# A minibinder for a Lelliottia fimbrial-type adhesion protein

A loop tyrosine, flanked by leucine and proline, marked the binding site on the target, a fimbrial-type adhesion domain-containing protein from Lelliottia. Every structure here was computed rather than measured, as was every gain, loss or tie.

Target sequence: MSIKFISTTAVQWLSPPCTISVPSAVVDFGTLPITDFTTSDSATDWKEVKINLTECADVSEYDVTINATPDSENNLYIANEGTAEHLAVQAKMEIPTVMPAYDGVTIPVRLALKETISQTAFDFRIRNNGSGAATAGSVKSVITLVYTFK

Starting binder: SEERRRRREELEELFLEFFEKYGNNKKFKKLFGELFKIYAKMAQDDEDDKELMKKFEKVLEKLIELFEKEEKQ

The binder began as three helices, the second running from the target's Y102 past its P108 to its R110. Each mutant was made from the incumbent, the best design up to that point. Residues belong to the binder unless assigned to the target.

## 1. E20->H, K37->Y and Y39->W

With E20->H, K37->Y and Y39->W, computed binding went up. Y37 kept the lysine's contacts with target T106 and P108 and added hydrogen bonds to target D63 and K150. H20 met target Y77 where glutamate had no steady partner, while W39 lost the tyrosine's faint contacts. No swap could be credited alone, and all three were carried forward.

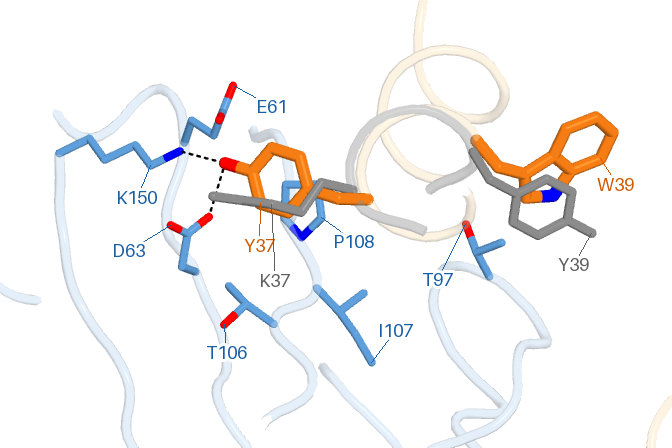
K37->Y and Y39->W, old side chains gray and new ones orange, with target D63, T97, T106, P108 and K150 in blue. The close-ups each come from a single predicted structure, whose polar contacts are dashed; the text goes by what most predictions agree on, which may be fewer bonds.

## 2. F19->M

F19->M outperformed the incumbent in silico and replaced it. In helix 1, methionine kept the ring's contacts with target L76 and P100, reached target Y77, and hydrogen-bonded through its backbone to target N74. A flexible side chain may have fitted these loops more easily.

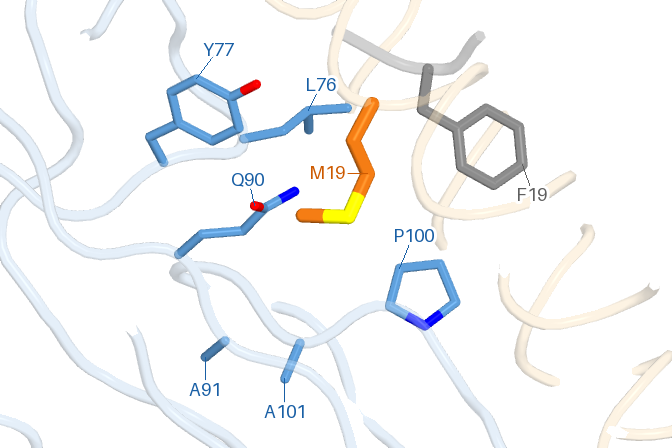
F19->M near target L76, Y77 and P100.

## 3. F36->Y, D45->E and D48->P

Predicted affinity was lower with F36->Y, D45->E and D48->P. Y36 added contacts with target V105, T106 and I107 and a hydrogen bond to the target's P100 backbone. E45 kept the salt bridge to target R110, and position 48 stayed off the interface. The binder shifted, however, parting R8 from target E94. The swaps were dropped.

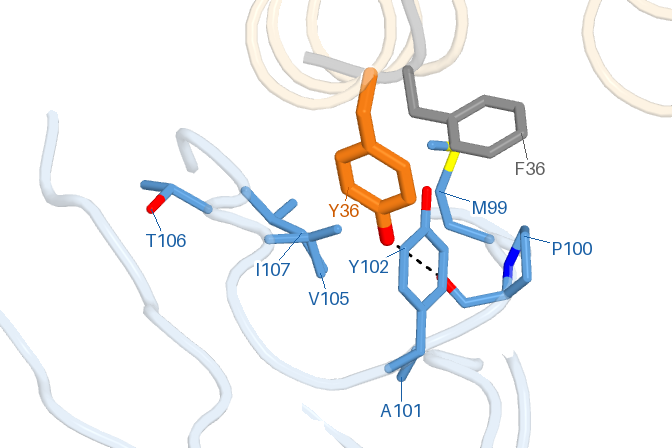
F36->Y among target M99, P100, Y102 and I107.

## 4. G23->P

G23->P was expected to be a stronger binder and became the incumbent. In the loop after helix 1, glycine's backbone hydrogen bonds to target N75 gave way to a proline ring resting on target N74 and L76. F15 also gained contact with target L76 and Y102. Proline may have stiffened the turn in a useful shape.

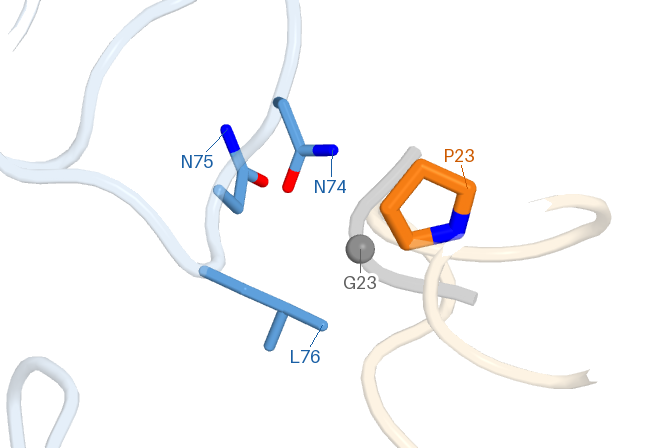
G23->P beside target N74, N75 and L76.

## 5. P23->G, D48->P and K55->R

Combining P23->G, D48->P and K55->R sent computed binding sharply down. Glycine regained a backbone bond to target N75 but gave up proline's contacts, and F15 left target L76 and Y102. Positions 48 and 55 had no steady partners before or after. Losing P23 was a plausible cause, though the other swaps could have contributed.

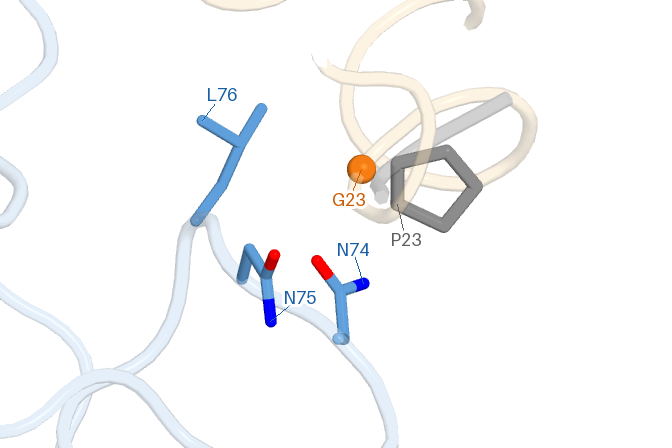
P23->G beside target N74, N75 and L76.

## 6. F32->P

F32->P was far less likely to bind, by the model. Both residues only grazed target Y102, so direct contact explained little. Proline probably disturbed helix 2, and the preceding loop lost contacts with target N75 and L76.

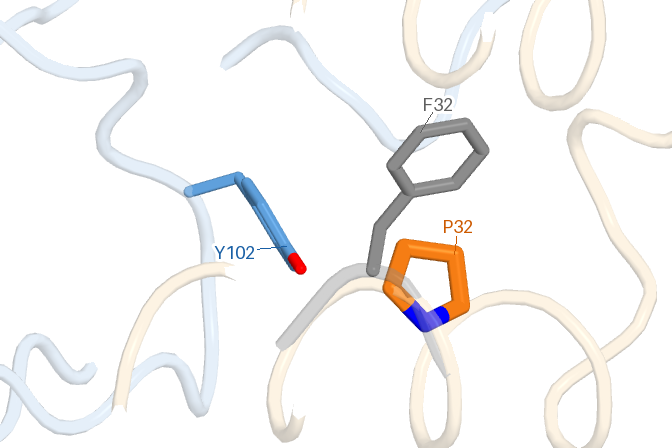
F32->P near target Y102.

## 7. G33->N

G33->N left predicted affinity about level, and the incumbent stayed. Glycine's backbone in helix 2 had hydrogen-bonded to target Y102. Asparagine bonded to and lay against that tyrosine and also reached the target's G104 backbone. F18 and M19 slipped off target L76, perhaps cancelling the gain.

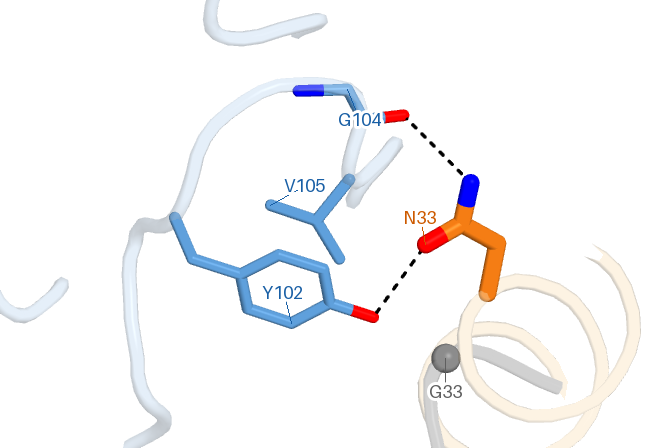
G33->N with target Y102, G104 and V105.

## 8. F15->L

F15->L underperformed in silico. From helix 1, phenylalanine had covered target L76, P100 and Y102, whereas leucine found no lasting contact. Hydrophobicity alone seemed insufficient without the ring's reach and breadth.

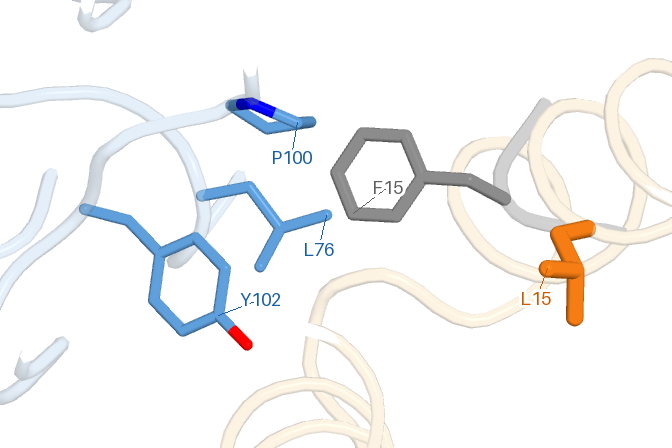
F15->L with target L76, P100 and Y102.

## 9. F36->Y

Computed binding hardly moved with F36->Y alone, and the swap was not kept. Either ring lay against target M99 and P100, suggesting that this nonpolar patch tolerated a hydroxyl without rewarding it.

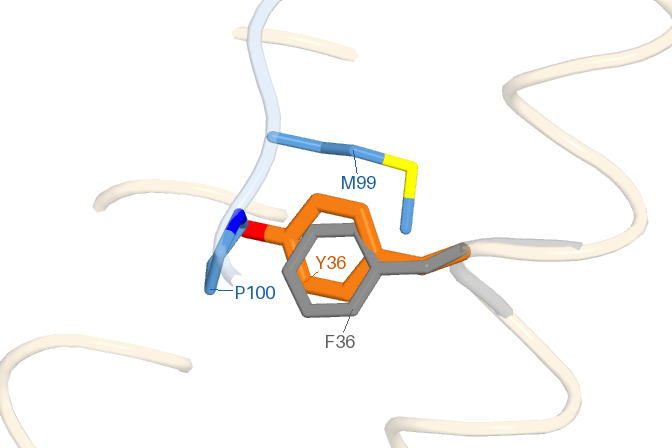
F36->Y beside target M99 and P100.

## 10. D45->E

D45->E roughly tied with the incumbent in silico and was set aside. The loop aspartate's salt bridge to target R110 dwindled to a glancing contact, so it appeared dispensable. With F36->Y also neutral alone, mutant 3's decline may have come from D48->P or the combination, although that mutant had an earlier parent.

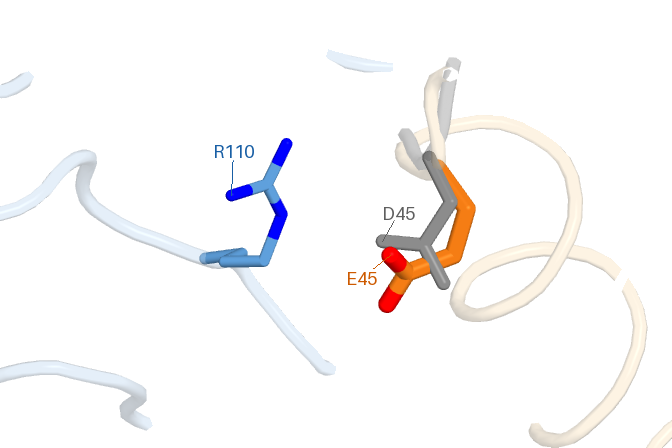
D45->E near target R110.

## 11. M19->F, K29->Y and K41->R

The mutant with M19->F, K29->Y and K41->R was expected to be a weaker binder. F19 added contacts with target N74 and Y77, and Y29 with target L76, but F18 and P23 lost their hold on that leucine. R41 kept the salt bridge to target E61, with target R110 replacing K150 as the nearby positive charge. The new rings may have crowded the loop, though no swap was isolated.

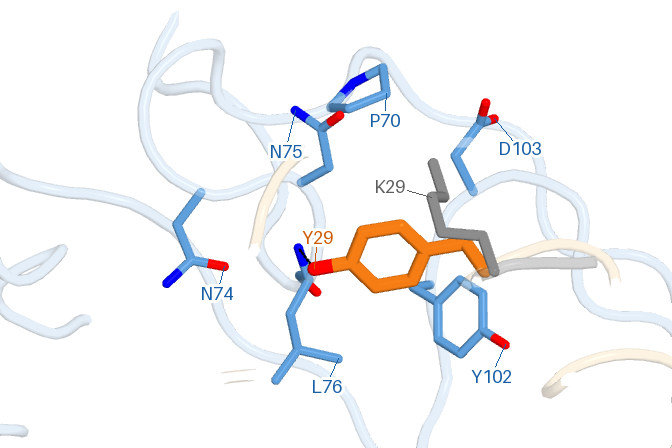
K29->Y among target N75, L76 and Y102.

## 12. Q44->A

Q44->A lowered predicted affinity. At the end of helix 2, glutamine had touched target P96 and hydrogen-bonded to the backbone of target P108 and R110. Alanine merely rested against that arginine, and its inability to make those bonds probably explained the loss.

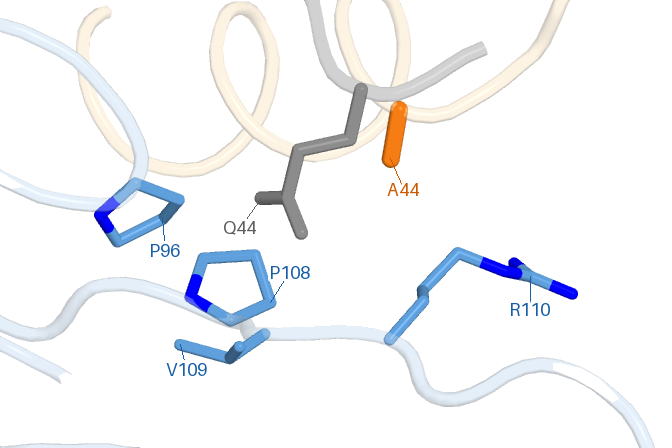
Q44->A with target P96, P108, V109 and R110.

## 13. F32->Y

Computed binding went down with F32->Y. Both rings only brushed target Y102, while R8 lost its hydrogen bond to the target's V98 backbone. The local contacts did not explain the result.

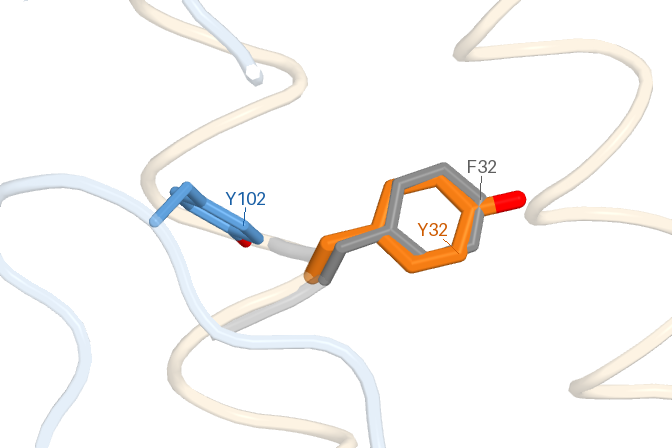
F32->Y near target Y102.

## 14. A43->V

A43->V was about as likely to bind as the incumbent, by the model, and was not adopted. Late in helix 2, either residue just skimmed target T97, so the added bulk apparently found nothing to fill.

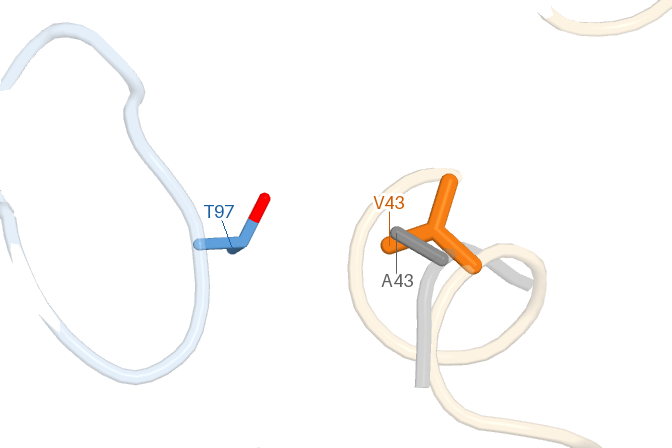
A43->V near target T97.

## 15. P23->L

P23->L underperformed by a wide margin in silico. Leucine kept contact with target L76 and traded target N74 for N75 and Y102, while R8, F15 and F18 all lost contacts. Since both glycine and leucine trailed proline, its constrained backbone probably mattered more than nonpolar bulk.

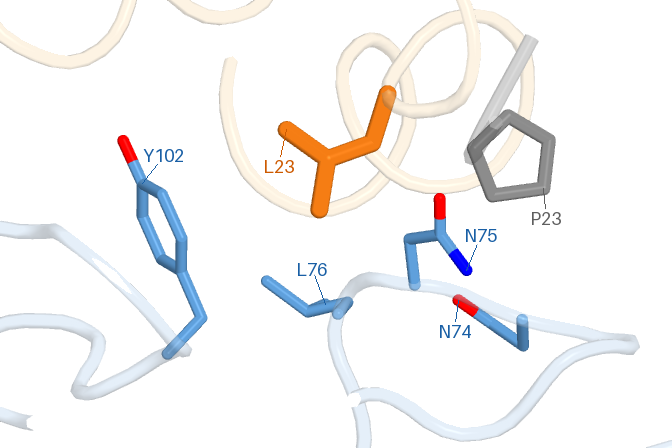
P23->L with target N74, N75, L76 and Y102.

## 16. P23->G, F36->L and A40->N

Predicted affinity was much lower after P23->G, F36->L and A40->N. Glycine again exchanged proline's contacts for a backbone bond to target N75, and F15 left target L76 and Y102. L36 still met target M99 and P100. Alanine had sat against target P108, and N40 also reached target M99 and bonded to target T97. Loop flexibility was a likely contributor, but the effects could not be separated.

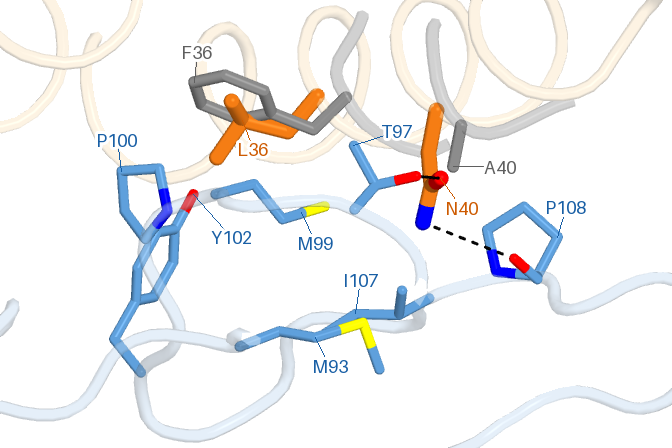
A40->N and F36->L among target T97, M99, P100 and P108.

## 17. F32->Y, F36->L and A40->V

Together, F32->Y, F36->L and A40->V were expected to give a much weaker binder. Y32 settled against target Y102, L36 retained target M99 and P100, and V40 touched target M99 as well as P108. Meanwhile F15 and F18 lost contacts. F32->Y had been unfavorable alone, and reshaping this face of helix 2 may have added to the cost.

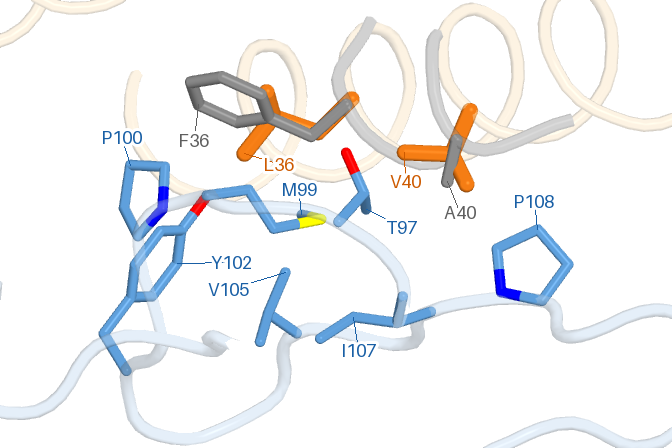
A40->V and F36->L among target M99, P100, Y102 and P108.

## 18. F15->G

F15->G was less likely to bind, by the model. Removing the ring erased its contacts with target L76, P100 and Y102, and F18 and P23 also came off that leucine. As with F15->L, the uncovered patch was the likely cause.

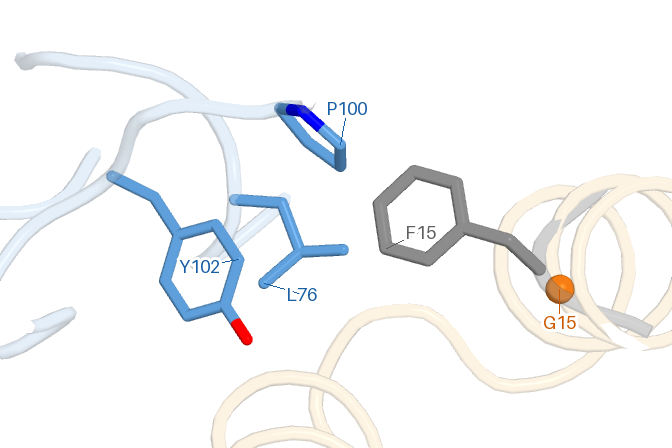
F15->G with target L76, P100 and Y102.

## 19. K29->S

With K29->S, computed binding was essentially unchanged, and the incumbent stood. Early in helix 2, serine lost lysine's contact with target N75 but still touched target Y102 and bonded to it through the backbone. The long, charged side chain seemed unnecessary.

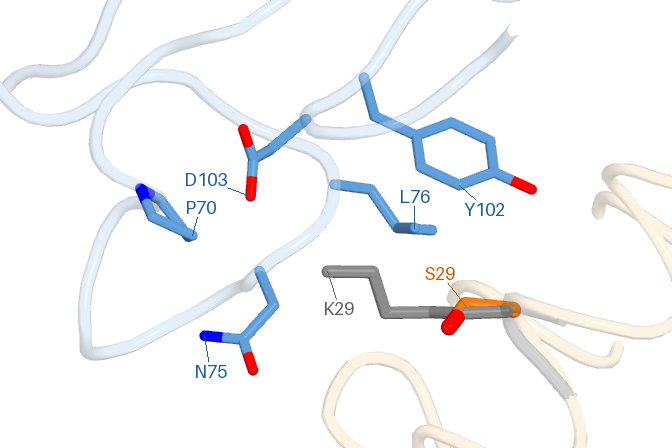
K29->S near target N75, L76 and Y102.

## The final design and what the target favored

The best design was mutant 4, carrying F19->M, E20->H, G23->P, K37->Y and Y39->W. Its predicted affinity was far higher than the starting binder's, and its interface was modelled with confidence.

Final binder: SEERRRRREELEELFLEFMHKYPNNKKFKKLFGELFYIWAKMAQDDEDDKELMKKFEKVLEKLIELFEKEEKQ

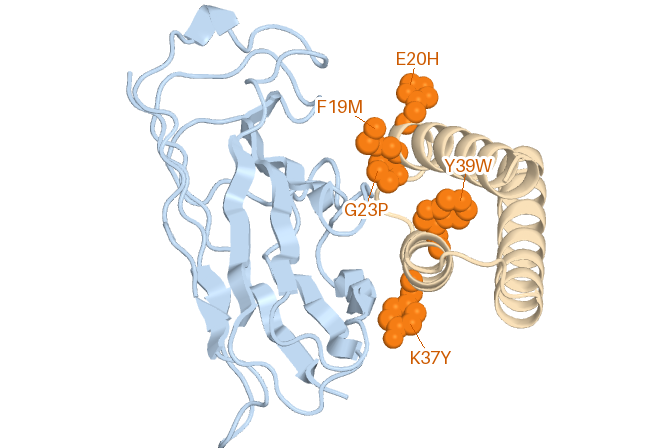
The final complex, with the target pale blue, the binder pale orange and side chains that differ from the start as orange spheres.

Around the target's L76, P100 and Y102, the predictions favored a nonpolar cover: an aromatic ring at binder position 15, methionine at 19 and, most clearly, proline at 23. Along helix 2, they accepted phenylalanine or tyrosine at 36 and favored glutamine at 44 for bonding to the target's backbone. The best model also placed Y37 between target D63 and K150, a small A40 against target P108, and K41 opposite target E61, though none of these was tested alone.

The swaps K29->S, G33->N, A43->V and D45->E made little predicted difference. The predictions argued against replacing P23, shrinking F15 or Q44, or putting proline or tyrosine at 32. Added contacts tended not to pay when they came with helix 1 loosening its hold on the target's L76 patch.